The target is the transcription regulator PadR N-terminal domain-containing protein from Enterococcaceae.

Target sequence: MKSNQLPLTETVFYLLIAFSEPIYGYLAIKKIEELSQREVRIAAGTMYGAIENFLKLDMLQQLSSNNERRKIYQTTKYGKQILEAEVLRMQHCINIFDSNNRGEKNEETI

Starting antibody Fv, with heavy (HC) and light (LC) chains each numbered sequentially: VH: EVQLVESGGGLVQPGGSLRLSCAASGYTFSSYDIHWVRQAPGKGLEWIGGIIIRINLPIFSPKFKGRFTISADTSKNTAYLQMNSLRAEDTAVYYCARDSSDSDFDYWGQGTLVTVSS VL: DIQMTQSPSSLSASVGDRVTITCRASSSGVGDDVHWYQQKPGKAPKLLIYSASSLQSGVPSRFSGSRSGTDFTLTISSLQPEDFATYYCQQSWFRRTFGQGTKVEIK

Here is the predicted structure of the unmutated complex.
Amino acid sequence: MKSNQLPLTETVFYLLIAFSEPIYGYLAIKKIEELSQREVRIAAGTMYGAIENFLKLDMLQQLSSNNERRKIYQTTKYGKQILEAEVLRMQHCINIFDSNNRGEKNEETI
Amino acid sequence: EVQLVESGGGLVQPGGSLRLSCAASGYTFSSYDIHWVRQAPGKGLEWIGGIIIRINLPIFSPKFKGRFTISADTSKNTAYLQMNSLRAEDTAVYYCARDSSDSDFDYWGQGTLVTVSS
Amino acid sequence: DIQMTQSPSSLSASVGDRVTITCRASSSGVGDDVHWYQQKPGKAPKLLIYSASSLQSGVPSRFSGSRSGTDFTLTISSLQPEDFATYYCQQSWFRRTFGQGTKVEIK
């Protein structure tokens, strides 16, 4: 897979996941802590900087009006496709590891 | 008016190869993705894979990885499905479908029949 | 892979009946990324409902979709003769997986 958007950083990966359903921006940090079993903690400044970049790259959309104090965001279809591609990249890495450790062909290709 | 037209189907012997084309028109080709879905006679729909055209990145069902490849030529507004090492169970109607920004497969071609028979 | 278990596999109903078809995803990760298609014999599938509950443009309002957790429902509120078809659910969260299909026969 040849793309300059991959691999994703851990922060980018978890943020795209956290926003897969509509959610207030300020709640994403807590959702990520829960999803990562408290292994990933993102500072608010880091999150809002990433949100700004996602909006520019068309990876995130704002669902609330600009007049509202609290913003609702959701990962766009394009952002979900990038996330899917990263998961596929990681699944390939797992498959390579599994094949090397066993010393046999696990895919049984014809 | 969005149109997708598959071509390249036909009769092929087991072990053979075939390349299908999906010609797209009526929209900005690089803004949407193209997927391939097949349907064996009397059976349901089966996703083969697709290509994220904006970044030129194919994705596949694990079932077809290694035998089938997907590509696109943005200068011709065309996506391709290259099928190798064909088997009788690959006999199906092959559809291409557009993946929209708000939904999934919103436009489909009419399909092209591939028959793998000795 | 995410499995989409569709039921029933077939049904018969009269014109005017309310018809319900269900689909269960094997993973809650799908969220609302489940879509419904209609396919008539010899034709390509046609998108009816996207993102669980959004009606595709040009589709009659008697079709509706809903989600409860990992359970997804397509409802036809008053079956019409032209609704004879096979219906498929499909998830788009990770790869693409179709349900087995539900054939609707009208008497």

Every structure and binding outcome here is a computational prediction, not a measurement.

Can you tell whether HC Asp99→Val + HC Ser103→Lys damages the interface? Yes, binding likely suffers badly. In the starting design, these CDR-H3 residues both engage the target's Lys77, Asp99 through a salt bridge and Ser103 through a backbone hydrogen bond. Asp99 also hydrogen-bonds to the target's Gln81. The variant cannot be placed reliably. Removing a negative charge and adding a positive one beside a lysine is a plausible cause, though neither mutation is tested alone.

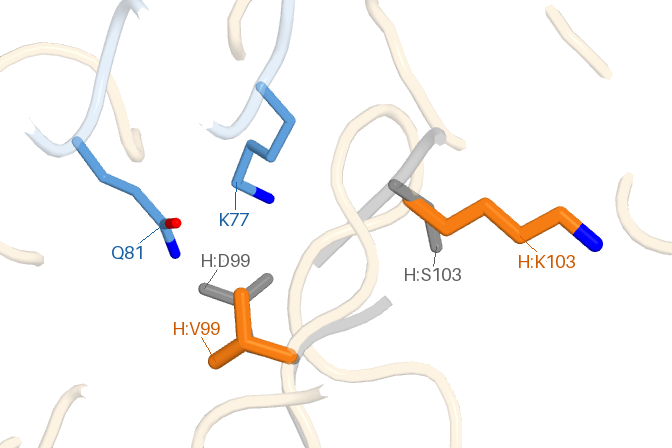
HC Asp99→Val + HC Ser103→Lys overlaid on the parent's pose near Lys77 and Gln81, with old side chains gray, new ones orange and target residues blue. Throughout, dashed lines are the polar contacts of just the one model drawn; the text counts only contacts that most of the models share.

Is it true that LC Arg95→Leu binds more poorly than the parent, the best design so far? No, predicted binding is comparable. In CDR-L3, leucine keeps both the backbone hydrogen bond to the target's Glu84 and the packing against its Leu88, so arginine's charge seems dispensable. The starting design remains the parent.

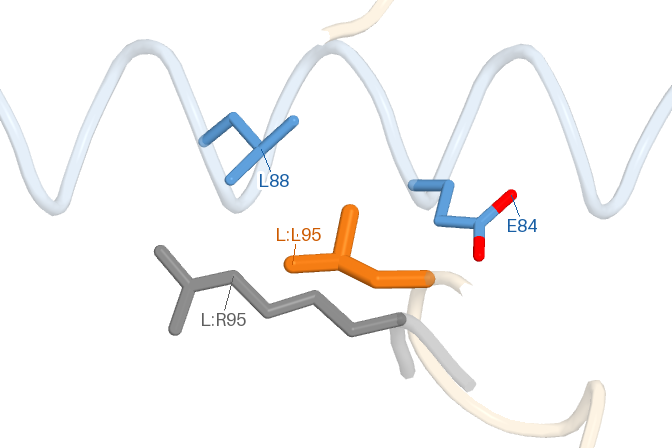
LC Arg95→Leu with the target's Glu84 and Leu88.

Does HC Ser101→Gln + LC Arg95→Asn enhance binding? No, it sharply reduces predicted binding, and the pair is dropped. Ser101 in CDR-H3 only grazes the target's Lys77, while Arg95 contacts its Glu84 and Leu88. No dependable pose emerges for the variant. Short, polar asparagine may suit Leu88 poorly, or glutamine may crowd CDR-H3.

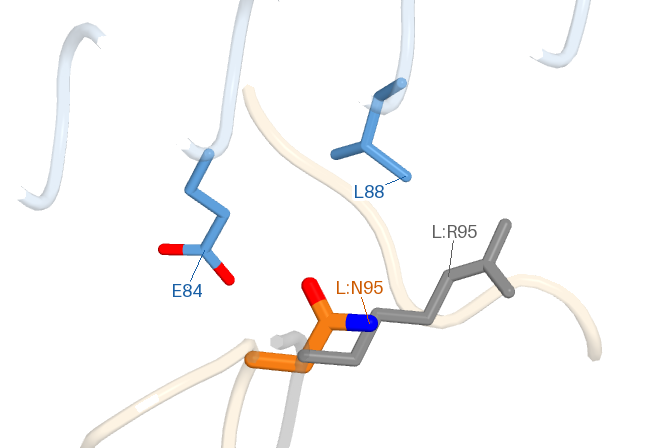
LC Arg95→Asn with the target's Glu84 and Leu88.

Is binding lower or higher after LC Asp32→Asn + LC Arg95→Leu? Higher, by prediction, and this design becomes the parent. Leu95 again preserves the contacts with the target's Glu84 and Leu88. Since it made little difference alone, the gain probably involves removing the charge at position 32 in CDR-L1. Neither residue there touches the target consistently, so the contacts do not show why.

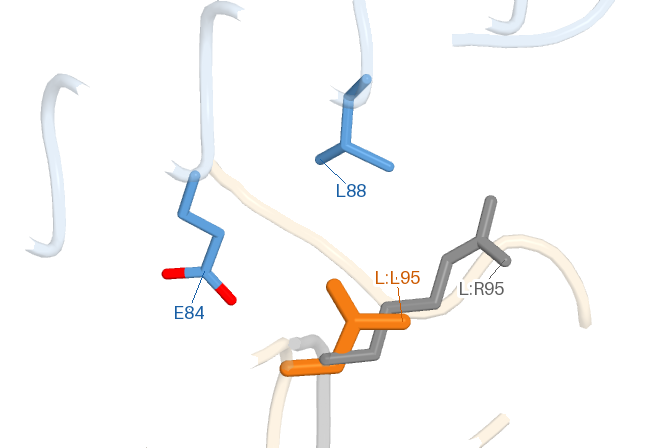
LC Arg95→Leu with the target's Glu84 and Leu88.

Good or bad for binding: HC Asp104→Glu + LC Phe94→Leu? Bad, in the prediction, so the parent stays. Glutamate keeps the charge in CDR-H3 but loses aspartate's salt bridge to the target's Lys77. In CDR-L3, phenylalanine covers the target's Glu84, Val87 and Leu88, whereas leucine reaches only Val87. Either loss could matter, and both show that a conservative swap can change the fit.

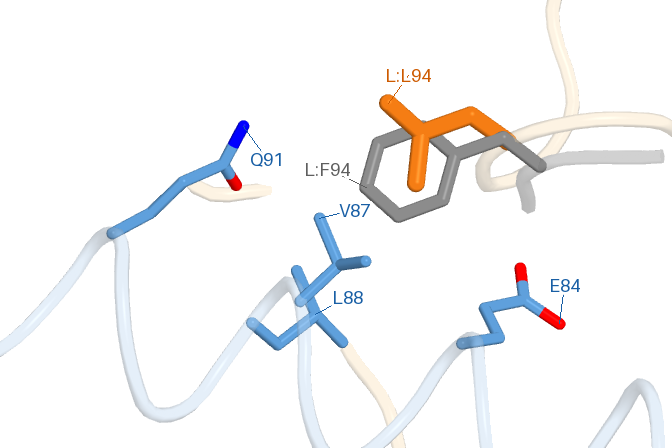
LC Phe94→Leu with the target's Glu84, Val87, Leu88 and Gln91.

What does HC Asn56→Asp do to the strength of the complex? It is predicted to strengthen it, and the mutation is carried forward. This CDR-H2 position has no lasting target contact before or after. The new charge might influence the loop's shape, but the contacts offer no explanation.

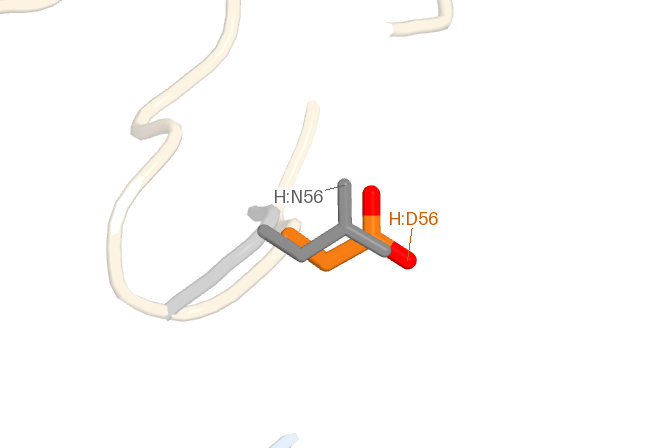
HC Asn56→Asp, with no target residue near enough to draw.

Would you expect HC Leu57→Tyr + LC Phe94→Ala to damage the interface? It likely does, severely, and both are discarded. In the parent, Leu57 in CDR-H2 rests on the target's Ser3, and Phe94 lies across its Glu84, Val87 and Leu88. The variant finds no trustworthy placement. Alanine removes a broad hydrophobic surface and tyrosine adds bulk, but their effects cannot be separated here.

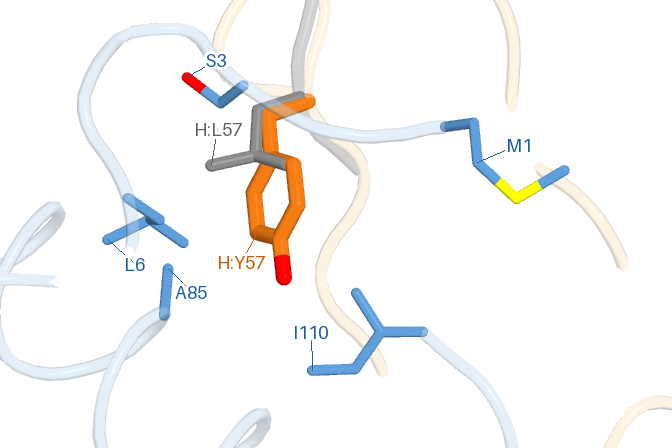
HC Leu57→Tyr overlaid on the parent's pose, near the target's Met1, Ser3, Leu6 and Ala85.

Suppose a colleague thinks HC Ile52→Leu binds more poorly than the parent: would you agree? It is in fact predicted to bind more strongly, and it becomes the parent. Isoleucine in CDR-H2 touches the target's Tyr78 and Gln81, leucine only Gln81. Elsewhere, HC Ile55 gains packing on Gln81 and LC Trp93 on the target's Leu83, while some contacts lapse, including HC Asp99's hydrogen bond to Gln81. Moving the side chain's branch point may let the surrounding residues settle better.

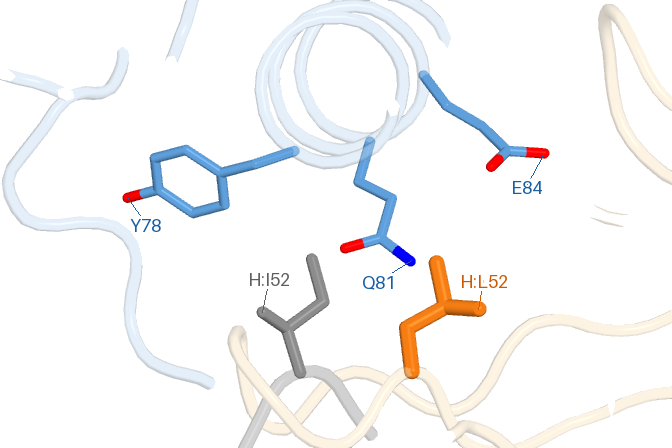
HC Ile52→Leu with the target's Tyr78, Gln81 and Glu84.

Does HC Arg54→Gln enhance binding? No, it reduces predicted binding, so arginine stays. From CDR-H2, Arg54 forms a salt bridge with the target's Asp58 and lies against its Tyr78. Glutamine, shorter and neutral, loses the bridge and merely brushes the target's Tyr78 and Gln81. This site appears to need reach and positive charge.

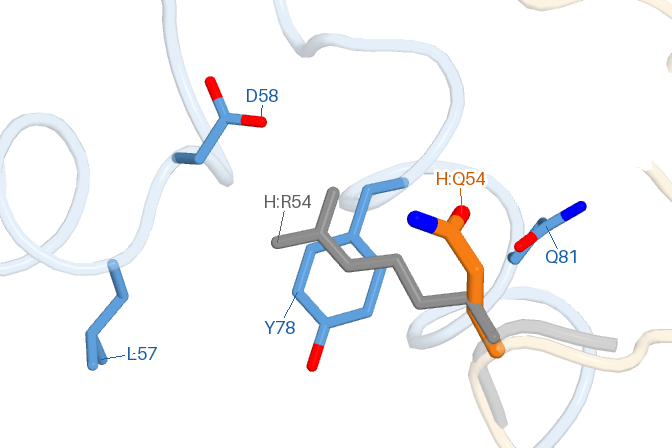
HC Arg54→Gln with the target's Leu57, Asp58, Tyr78 and Gln81.

Is binding lower or higher after HC Ser101→Glu + LC Arg96→Val? Much lower, as modelled, and neither is kept. Where serine hardly reached the target, glutamate packs on its Lys77 and hydrogen-bonds to the backbone of Lys77 and Tyr78. However, valine in CDR-L3 gives up arginine's salt bridge to the target's Glu84. The binder shifts, and HC Asp33 loses its hydrogen bond to the target's Gln81. Either mutation could drive that movement, so new local contacts are no guarantee of a better complex.

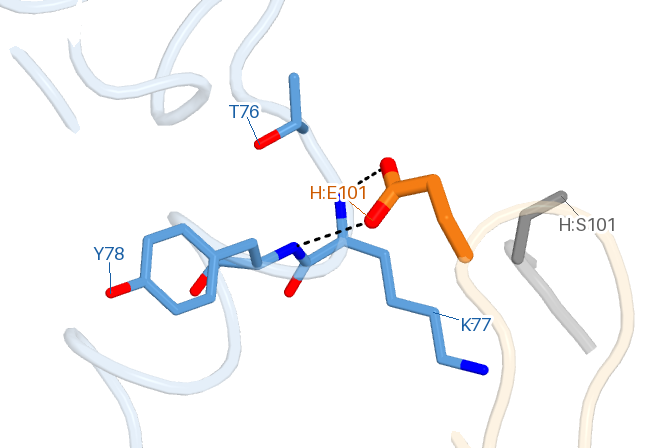
HC Ser101→Glu with the target's Thr76, Lys77 and Tyr78.

Good or bad for binding: LC Phe94→Ser? Very bad, the prediction says, and the parent is unchanged. Without the ring that covers the target's Glu84, Val87 and Leu88, no convincing pose is found. This single mutation isolates position 94 and suggests that a small polar side chain cannot serve this largely greasy patch of helix.

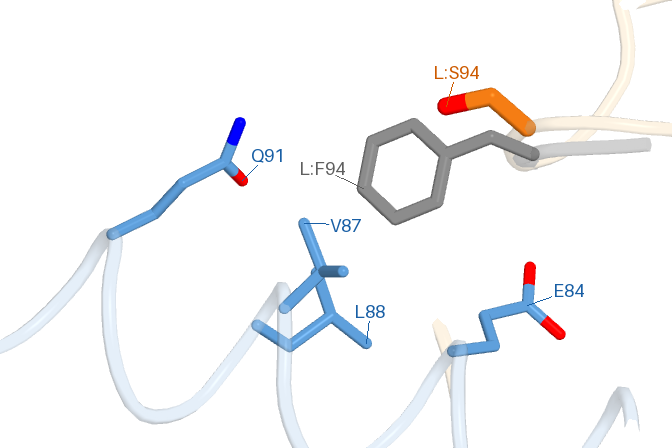
LC Phe94→Ser overlaid on the parent's pose, with the target's Glu84, Val87, Leu88 and Gln91.

What does LC Asn32→Asp do to the strength of the complex? It greatly weakens it in the prediction, so asparagine is retained. Position 32 still makes no consistent contact, yet HC Asp33 loses its hydrogen bond to the target's Gln81, and HC Ile55 trades the target's Tyr78 and Gln81 for Gln5 and Ile82. This reversal supports crediting Asn32 for the earlier gain, although how it acts is unclear.

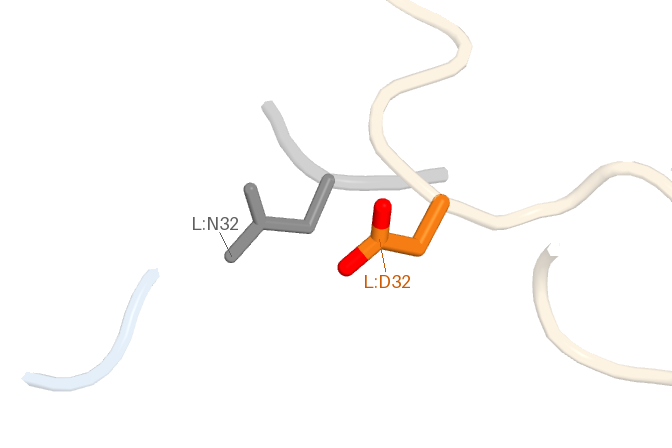
LC Asn32→Asp, with no target residue near enough to draw.

Can you tell whether LC Leu95→Val damages the interface? Yes, binding likely suffers greatly, and leucine stays. Valine keeps the backbone hydrogen bond to the target's Glu84 and even touches its Leu88, which leucine does not in this parent. But the pose moves, and HC Asp33 and Ile55 both lose hold of the target's Gln81. Unlike arginine and leucine, valine branches next to the backbone, which may distort CDR-L3.

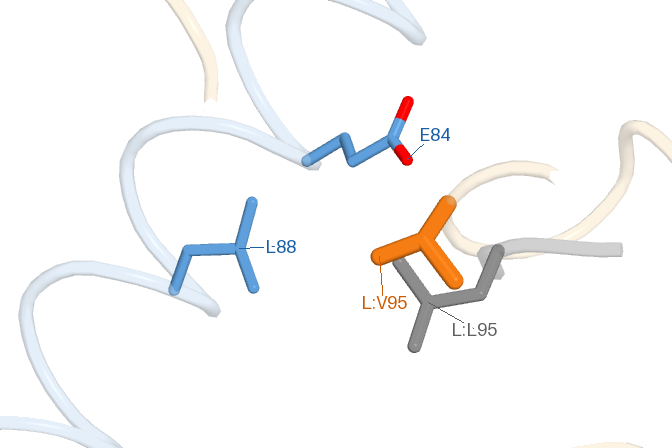
LC Leu95→Val with the target's Glu84 and Leu88.

Is it true that HC Ile53→Arg binds more poorly than the parent? No, it is predicted to bind more strongly and takes over as parent. Neither side chain at this CDR-H2 position stays in touch with the target, so the contacts leave the gain unexplained. Arginine may simply suit the loop or its exposure to solvent better.

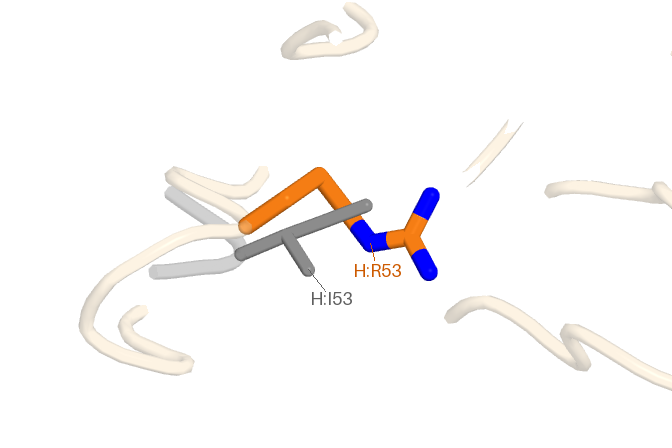
HC Ile53→Arg, with no target residue near enough to draw.

Does LC Phe94→Asn enhance binding? No, predicted binding falls, and phenylalanine is kept. Asparagine loses the packing on the target's Glu84, Val87 and Leu88. LC Ser92 and Trp93 gain backbone hydrogen bonds to the target's Lys80, but LC Asp33 loses its salt bridge to that lysine, and LC Leu95 its bond to Glu84. The new bonds may soften the loss relative to serine, yet apparently cannot replace the ring.

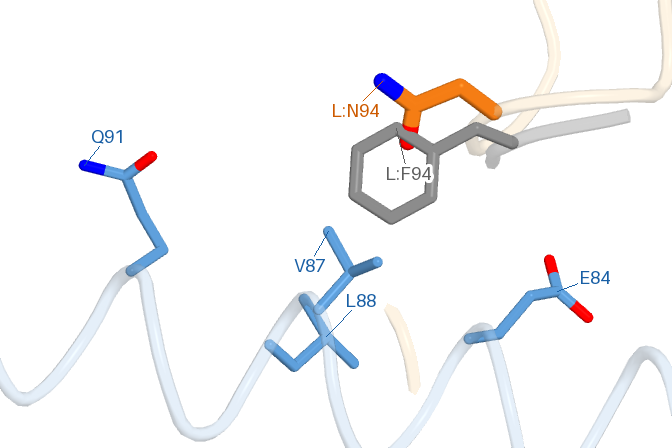
LC Phe94→Asn with the target's Glu84, Val87, Leu88 and Gln91.

The best design overall carries HC Ile52→Leu + HC Ile53→Arg + HC Asn56→Asp + LC Asp32→Asn + LC Arg95→Leu. It is predicted to bind far better than the starting design, with a confidently modelled interface.

Final sequence: VH: EVQLVESGGGLVQPGGSLRLSCAASGYTFSSYDIHWVRQAPGKGLEWIGGILRRIDLPIFSPKFKGRFTISADTSKNTAYLQMNSLRAEDTAVYYCARDSSDSDFDYWGQGTLVTVSS VL: DIQMTQSPSSLSASVGDRVTITCRASSSGVGNDVHWYQQKPGKAPKLLIYSASSLQSGVPSRFSGSRSGTDFTLTISSLQPEDFATYYCQQSWFLRTFGQGTKVEIK

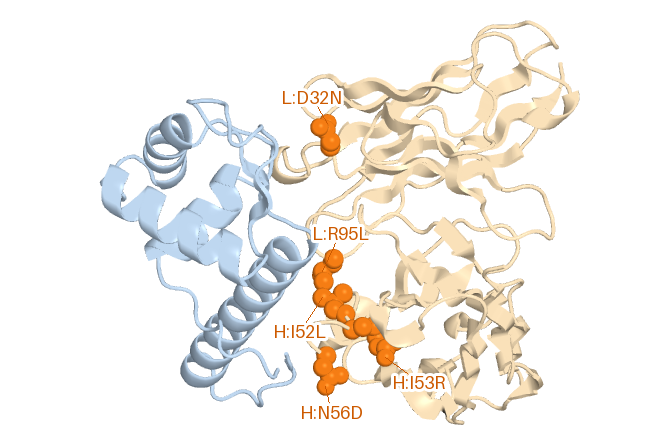
The whole final complex, with the target pale blue, the binder pale orange and side chains that differ from the start as orange spheres.

The predictions favor a binder that grips the target's helix from Lys77 to Leu88 with matched charges and hydrophobic cover. Aspartates at HC 33 and 99 meet the target's Lys77, and LC Asp33 meets its Lys80. Arginines at HC 54, LC 67 and LC 96 meet the target's Asp58, Glu21 and Glu84, respectively. Of these charged residues, only HC Arg54 is tested alone.

For packing, the predictions favor a large aromatic, phenylalanine, at LC 94 over the target's Val87 and Leu88, with LC Trp93 on its Lys80 and Leu83. HC Leu52 and Ile55 lie against the target's Gln81, which also hydrogen-bonds to HC Asp33. LC 95 bonds through its backbone and accepts leucine or arginine. Away from direct contact, neutral asparagine is preferred at LC 32, aspartate at HC 56 and arginine at HC 53.

The predictions argue against small or polar residues at LC 94, valine at LC 95, aspartate at LC 32, losing the arginine at HC 54 and, more tentatively, stripping negative charge from around the target's Lys77.